Side-chain swaps in a minibinder against a bacterial restriction endonuclease

The target was a bacterial restriction endonuclease, or possibly one domain of it. The site was a largely helical surface with adjoining loops, where hydrophobic side chains lay among charged and polar ones.

Target sequence: MPSEINQFGWVILDVPEGAERLAIQIRQERDKMYGNIYAERETDERWVGDLGEIVFKSFLKDRKVPKTQFEWIQEDAAGRADFIMMDSSKLDVKTVKRKVPVRSDYTAQITAQHIEEDVEHYFFMSYQNNEKKMTLIGGISKAEFKKHAIYYGEGAQVHNNYTIRAGHEIYNINVTKLIPPDRWLEQFTK

Starting binder, 66 residues: PETVFEWFKKDGEEYYEAGNFEELVEELQKRFPDSPVTKFLAEFYEDNKDDKGGRDNFRFQISPLI

Folding the sequences together gives this model.
């Protein structure tokens, strides 16, 4: 299996050309079945999230997790988890598109709009569209995320060129606070 | 009503493991003729079926759905 693990324990996978095409069709399928429930803009490339989910599923298969021990949730509804894990906990997979590789000084974020959703864990991924590389950064329980995350409300300056507008409030955590993919996965082994 | 995703979970694995890809696509077209996923996979299958390594390419393409 062609994958790479860097010094931080991040798993770097090559995304096959057809995987993006499939993710686009999955997004269209979900929109047809369930509607565009968040009323998101056309230019938001919402299929990047769908790509993250199928890549995460492939990661579980590559690690020999039996398909009977997890569930991929295809229904697209507000507050619905992306996966049910082996211990019955609910997981959201968060995928962000970047032009450059994710670095150790980067952050992962959850919008304040979504922090109250009924999930126990987050798993974060970074997609370099130009390079067709997905970096699996790692996971964290929602409880631990809330313990370490920094909240930025309306008008807060995240950095010199980034000030939060109303309705775009976020919780940020440094990516090095995440548990790397293979160590993170161990918590679900029975 | 059954979705294309639910079909893959319940029935798709048998076709996948057996390598019965033409039959898999035919069943999807029968059950889910208006599905974007069905239309894409049918097109991908036709584009690859006669190429060297084309069966392996199709198998790899559908593996995330299994």
């Amino acid at each position: 299996m062609p994958s790479e693990i860097n010094q931080f324990g991040w798993v770097i996978l090559d995304v096959p050309e057809g995987a993006e095409r499939l993710a686009i069709q999955i997004r269209q399928e979900r929109d047809k079945m369930y509607g565009n429930i968040y009323a998101e803009r056309e230019t938001d490339e919402r299929w990047v999230g769908d790509l993250g989910e199928i890549v995460f599923k492939s990661f579980l298969k590559d690690r020999k997790v039996p398909k009977t021990q997890f569930e991929w949730i295809q229904e697209d509804a507000a507050g619905r988890a992306d996966f049910i894990m082996m211990d019955s906990s609910k997981l959201d997979v968060k995928t962000v598109k970047r032009k450059v590789p994710v670095r150790s000084d980067y952050t992962a974020q959850i919008t304040a709009q979504h922090i109250e959703e009924d999930v126990e864990h987050y798993f974060f991924m970074s997609y370099q569209n130009n390079e067709k590389k997905m970096t699996l950064i790692g996971g964290i329980s929602k409880a631990e995320f809330k313990k370490h995350a920094i909240y930025y409300g309306e008008g807060a300056q995240v950095h010199n060129n980034y000030t939060i507008r109303a309705g775009h409030e976020i919780y940020n955590i440094n990516v090095t606070k995440l548990i790397p993919p293979d160590r993170w996965l161990e918590q679900f082994t029975k | 009503p059954e979705t294309v995703f639910e079909w893959f979970k319940k029935d798709g694995e048998e076709y996948y493991e057996a390598g019965n890809f033409e039959e898999l696509v035919e069943e999807l077209q029968k059950r889910f003729p208006d599905s974007p996923v069905t239309k894409f996979l049918a097109e991908f299958y036709e584009d690859n079926k006669d190429d060297k390594g084309g069966r392996d390419n199709f198998r790899f393409q559908i593996s995330p759905l299994i």

All structures and binding outcomes here came from prediction, and none was measured. Each candidate was made from the best design so far and compared with it.

1. The first candidate swapped binder Phe40 to Gln and Pro64 to Leu. In helix 3, Phe40 had rested on target Arg21, Leu22 and Gln25. In helix 4, Pro64 had touched target Leu22 and Ile54, its backbone hydrogen-bonding to Lys57. The pair was predicted to bind much more weakly. No reliable binding arrangement emerged, and either swap could have been responsible.

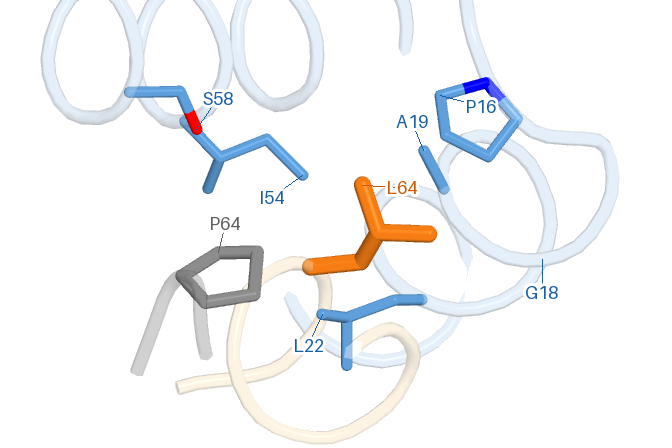
Pro64 to Leu, overlaid on the earlier pose near target Leu22 and Ile54, with the old side chain gray, the new one orange and target residues blue. In every panel, a dashed line is a polar contact in that particular model; the discussion ignores those that don't recur across predictions.

2. Binder Ser35 to Ile replaced a loop residue that hydrogen-bonded to target Glu29, while Phe40 to Leu replaced the ring over target Arg21, Leu22 and Gln25. The predicted effect was strongly negative. The binder's placement became uncertain. Isoleucine has no hydroxyl to offer a glutamate and leucine covers less surface than phenylalanine, so both may have contributed.

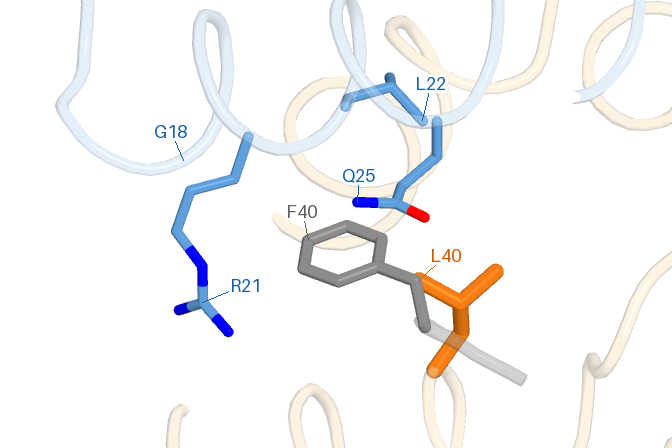
Phe40 to Leu, overlaid on the earlier pose near target Arg21, Leu22 and Gln25.

3. Binder Glu13 to Ile altered a helix 1 residue that lay against target Lys67 and formed a salt bridge with it. This was expected to reduce affinity greatly. The binder shifted to a different pose, in which Ile13 had no consistent partner. The charge pair had probably helped hold helix 1 in place.

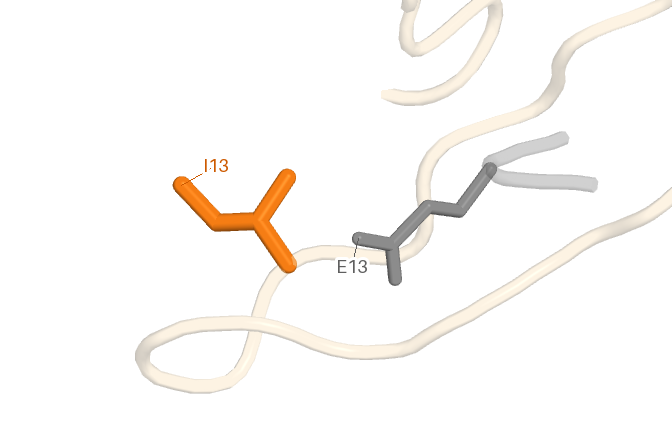
Glu13 to Ile, with the old binder overlaid on the new pose and no target residue near enough to draw.

4. Binder Tyr16 to His came with Pro64 to Val. Tyr16, in helix 1, had no lasting target contact, whereas Pro64 sat on target Leu22 and Ile54. The candidate was predicted to bind much more tightly, and both swaps were carried forward. His16 also made no lasting contact, and Val64 kept Ile54 and the backbone bond to Lys57. Binder Phe40 and Phe44 gained contact with target Gly18 as Gln61 lost it, and binder Pro36 reached Gln25. Replacing a proline may have relaxed helix 4, but neither swap was tested alone.

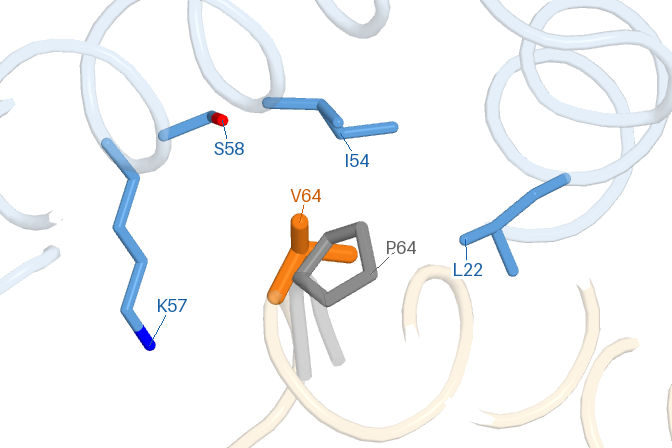
Pro64 to Val beside target Leu22, Ile54, Lys57 and Ser58.

5. Binder Lys9, in helix 1, hydrogen-bonded to target Gln74 and the backbone of Trp72. The swap of Lys9 to Ser gave what was expected to be a far weaker binder. The model could not place it with confidence. Serine was probably too short to reach that target loop.

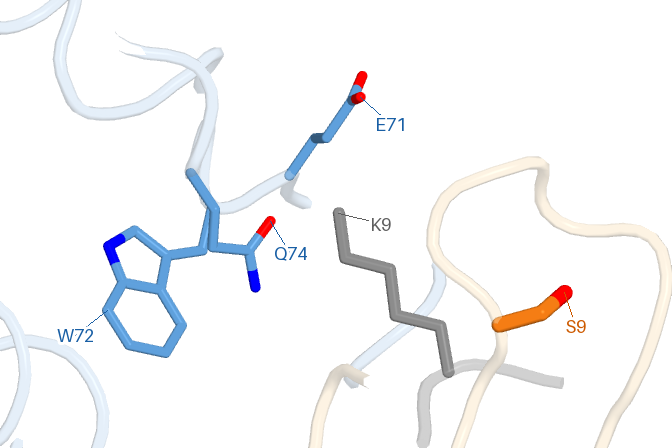
Lys9 to Ser, overlaid on the earlier pose near target Glu71, Trp72 and Gln74.

6. Binder Lys9 to Met put a long, uncharged side chain at the position bonded to target Trp72 and Gln74. The calculation strongly disfavored it and produced no dependable complex. Methionine has much of lysine's reach but lacks its amino group, suggesting that length alone was not enough.

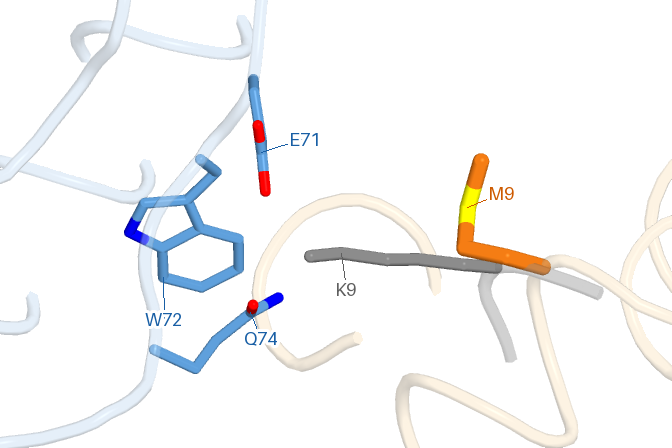
Lys9 to Met, overlaid on the earlier pose near target Glu71, Trp72 and Gln74.

7. Binder Pro36 to Leu and Val37 to Lys changed neighbors in helix 3. Pro36 had touched target Gln25, Gln28, Glu29 and Lys32. Val37 had nestled against Gln25, Ile26 and Glu29, with a backbone bond to the last. Predicted binding was much weaker, and the pose was unresolved. A charge beside Ile26 or the loss of a helix-starting proline could each explain this.

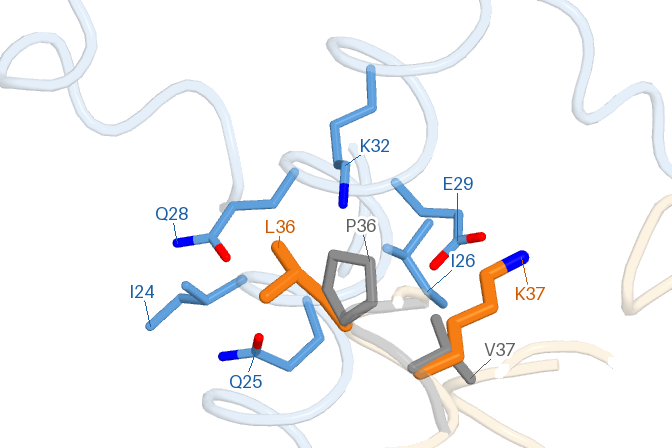
Pro36 to Leu and Val37 to Lys, overlaid on the earlier pose near target Gln25, Ile26 and Glu29.

8. Binder Val37 to Asn changed only the residue tucked against target Gln25, Ile26 and Glu29. The predicted effect was sharply negative, with no trustworthy pose. Asparagine is close to valine in size but polar. As with lysine, this suggested that the spot needed a nonpolar side chain.

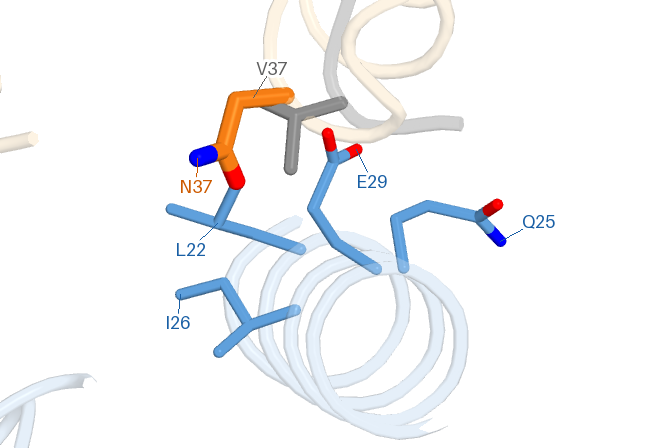
Val37 to Asn, overlaid on the earlier pose near target Gln25, Ile26 and Glu29.

9. Binder Asn57 to Gln lengthened a helix 4 side chain that hydrogen-bonded to the backbone of target Glu17. Affinity was expected to stay about the same, and the swap was not kept. Gln57 only grazed target Pro16 and Gly18. New hydrogen bonds, from binder Gln61 to the Gly18 backbone and from binder Ser63 to Lys61, may have offset the lost bond and some lost packing.

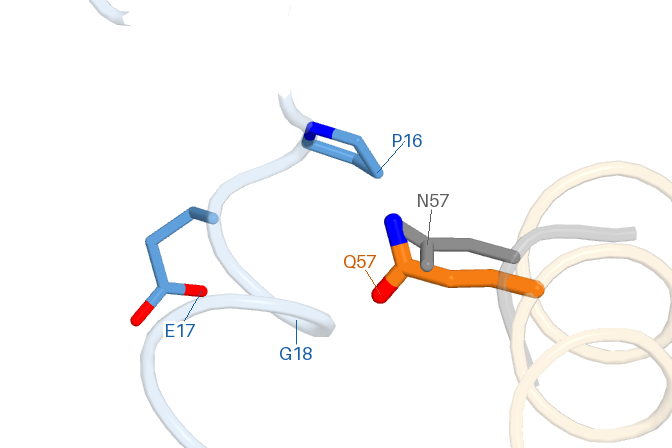
Asn57 to Gln beside target Pro16, Glu17 and Gly18.

10. Binder Asn57 to Ile placed a branched hydrocarbon where the amide had met the backbone of target Glu17. This candidate was expected to be a much weaker binder, and its position could not be established. Since glutamine was tolerated, the problem was probably polarity or shape more than the loss of that particular bond.

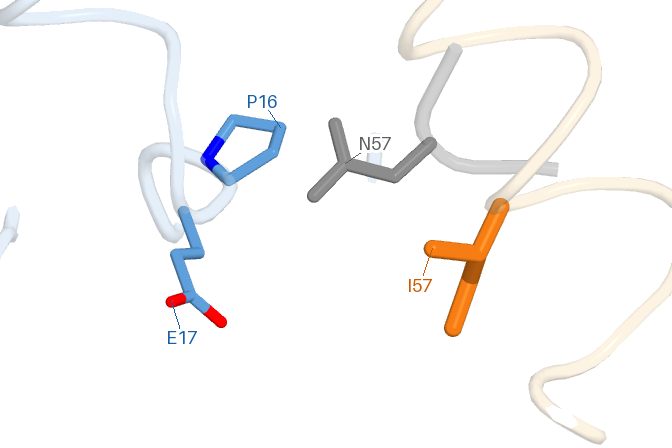
Asn57 to Ile, overlaid on the earlier pose near target Pro16 and Glu17.

11. Binder Val64 to Trp enlarged the residue that touched target Ile54 and bonded through its backbone to Lys57. The swap was expected to reduce affinity substantially. Trp64 spread across target Pro16, Ala19, Leu22, Ile54, Val55 and Ser58, but the Lys57 bond disappeared, as did binder Lys9's bonds to Trp72 and Gln74. The large ring apparently won local packing by disturbing other anchors.

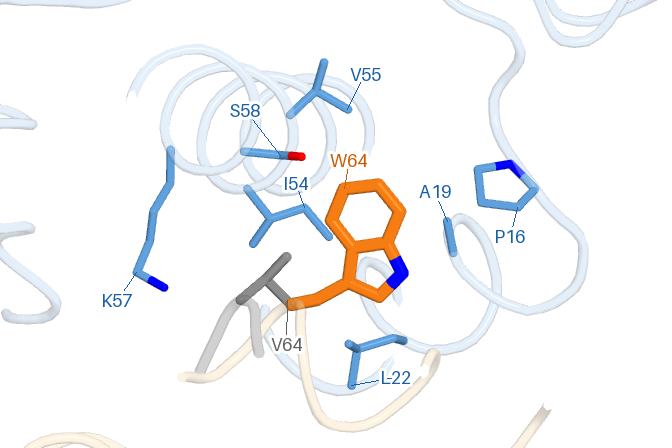
Val64 to Trp beside target Pro16, Ala19, Leu22, Ile54 and Ser58.

12. Binder Glu13 to Phe was paired with Ile66 to Phe. Glu13 had formed the salt bridge to target Lys67, and the terminal Ile66 had a backbone bond to target Lys57. The pair was heavily disfavored by the calculation, which settled on no convincing pose. Losing the charge at position 13 was a plausible cause, as in candidate 3, though Phe66 may have contributed.

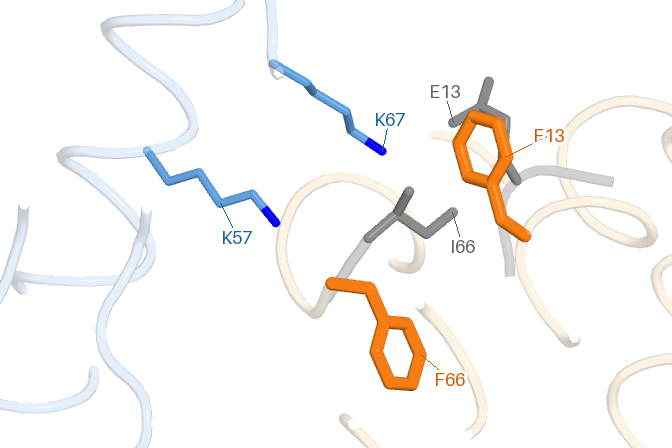
Glu13 to Phe and Ile66 to Phe with target Lys57 and Lys67.

13. Binder Ser35 to Asp and Phe40 to Thr changed the hydrogen-bond partner of target Glu29 and the ring covering Gly18, Arg21, Leu22 and Gln25. The candidate was predicted to bind far more weakly and had no well-defined placement. Aspartate could have repelled Glu29, and threonine could have left Leu22 exposed, but the effects were not separable.

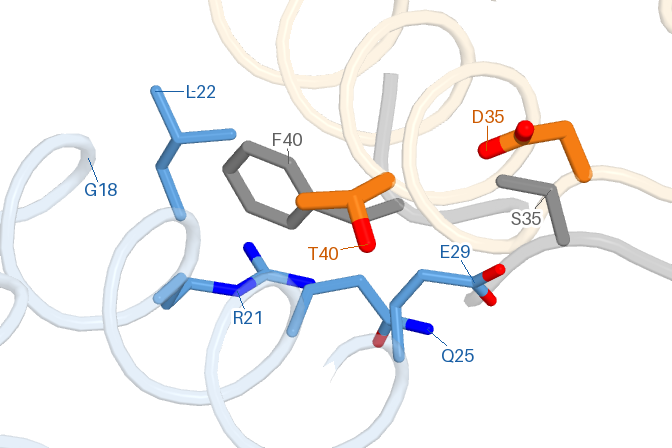
Ser35 to Asp and Phe40 to Thr with target Arg21, Leu22, Gln25 and Glu29.

14. Binder Lys9 to Gln and Asn57 to Asp altered residues that hydrogen-bonded to target loops, the first at Trp72 and Gln74 and the second at Glu17. The predicted effect was negative, though less severe than for the earlier Lys9 swaps. Both new side chains merely brushed the target, while binder Leu65 gained contact with Trp72 and Ile66 with Lys67. Glutamine may have been a partial substitute for lysine, and aspartate may have suited the acidic Glu17 poorly.

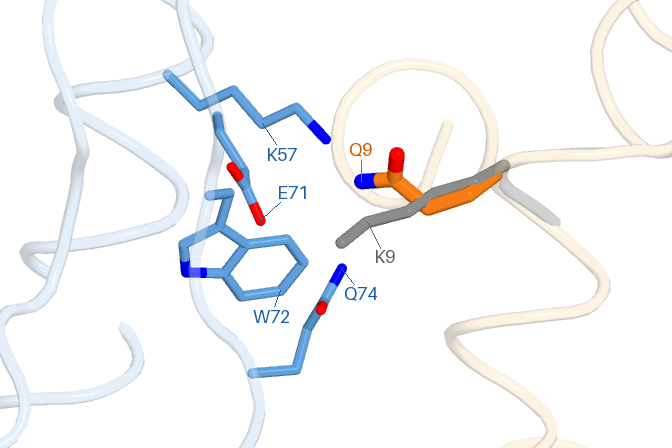
Lys9 to Gln beside target Glu71, Trp72 and Gln74.

15. Binder Lys9 to Phe brought an aromatic ring to the position bonded to target Trp72 and Gln74. Affinity was expected to fall steeply, and no credible pose was found. A phenyl ring cannot donate those hydrogen bonds, which again pointed to a need for a long side chain with a polar tip.

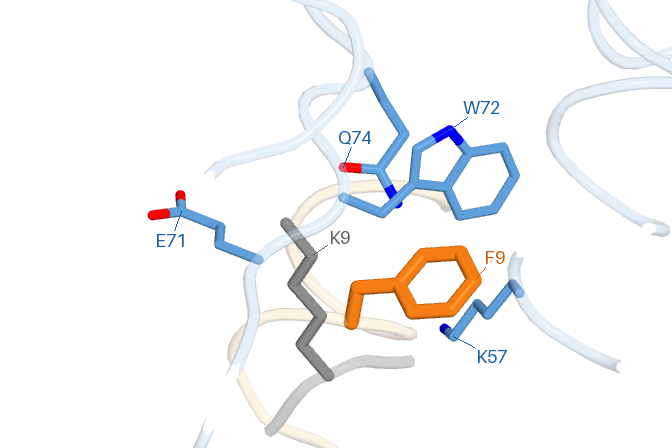
Lys9 to Phe, overlaid on the earlier pose near target Glu71, Trp72 and Gln74.

16. Binder Leu65 to His changed a helix 4 residue that only skimmed target Leu22, Ile26, Lys57 and Trp72. Much weaker binding was predicted, with the placement left uncertain. Such light contacts did not explain the size of the effect, although a polar ring may have fitted poorly among mostly hydrophobic neighbors.

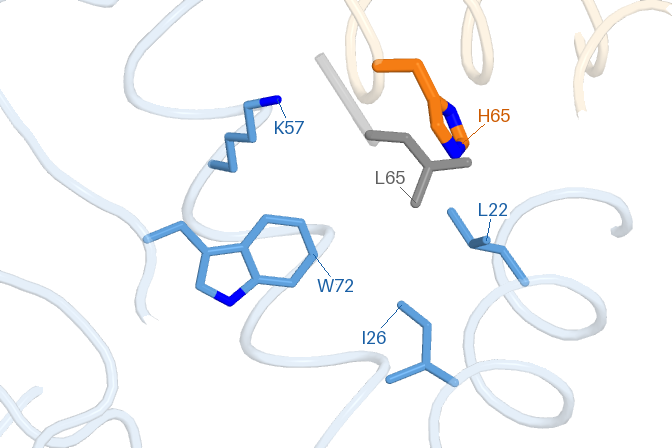
Leu65 to His with target Leu22, Ile26, Lys57 and Trp72.

17. Binder Phe60 to Trp enlarged a helix 4 ring that lay on target Met1 and Pro16. This was expected to enhance affinity, and the swap was kept. Trp60 retained those partners, reached Ala19, Ile54 and Ser58, and hydrogen-bonded to Ser58. Binder Val64 gained contact with target Ser58 and Leu65 with Ile26, while Phe44 left Gly18 and Arg21. The indole probably filled spare room while offering an NH that phenylalanine lacks. Unlike Trp64, it preserved the Lys9 bonds.

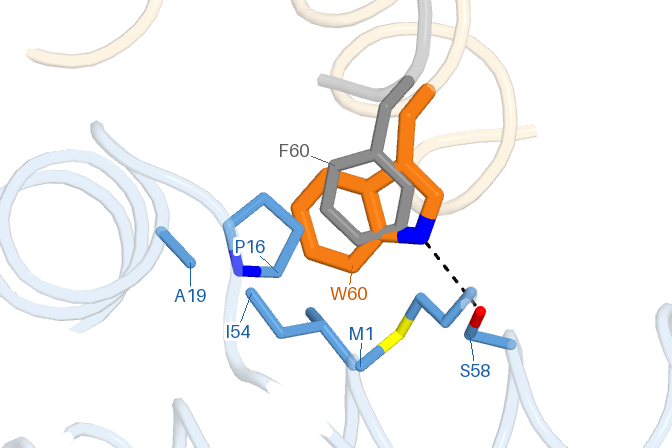
Phe60 to Trp beside target Met1, Pro16, Ala19, Ile54 and Ser58.

The best design overall was candidate 17, carrying Tyr16 to His, Pro64 to Val and Phe60 to Trp. It had a confidently modelled interface and was predicted to bind much more tightly than the starting binder.

Final sequence: PETVFEWFKKDGEEYHEAGNFEELVEELQKRFPDSPVTKFLAEFYEDNKDDKGGRDNFRWQISVLI

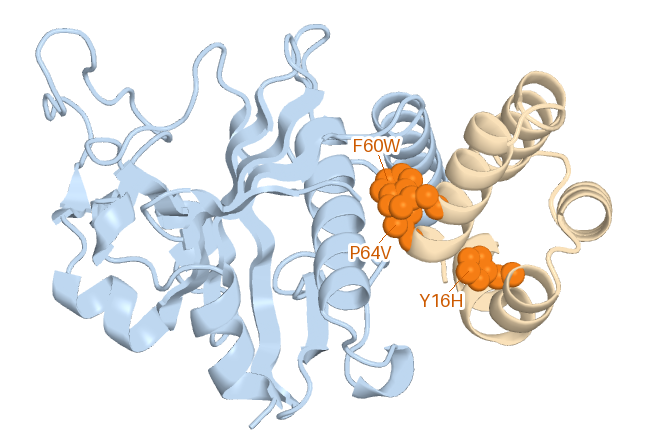
The final complex, with the target pale blue, the binder pale orange and the changed side chains as orange spheres.

Against this target, the predictions favored a nonpolar center held by polar anchors. At the center, they favored tryptophan at binder position 60, between target Pro16 and Ser58, compact valines at 37 and 64 against target Ile26 and Ile54, and leucine at 65. Binder Phe40 covered target Leu22, and Ser35 and Pro36 met Glu29, though these were only changed in paired swaps. Binder Phe5, on target Ile26 and Met33, went untested.

Around that center, the predictions favored binder Lys9 for target Trp72 and Gln74, binder Glu13 near target Lys67, and an amide at binder position 57 beside the Glu17 loop. They disfavored hydrophobic replacements for those anchors, a short side chain at 9, polar residues at 37 or 65, and tryptophan at 64. Extra bulk was favored where it added packing and left the existing anchors intact.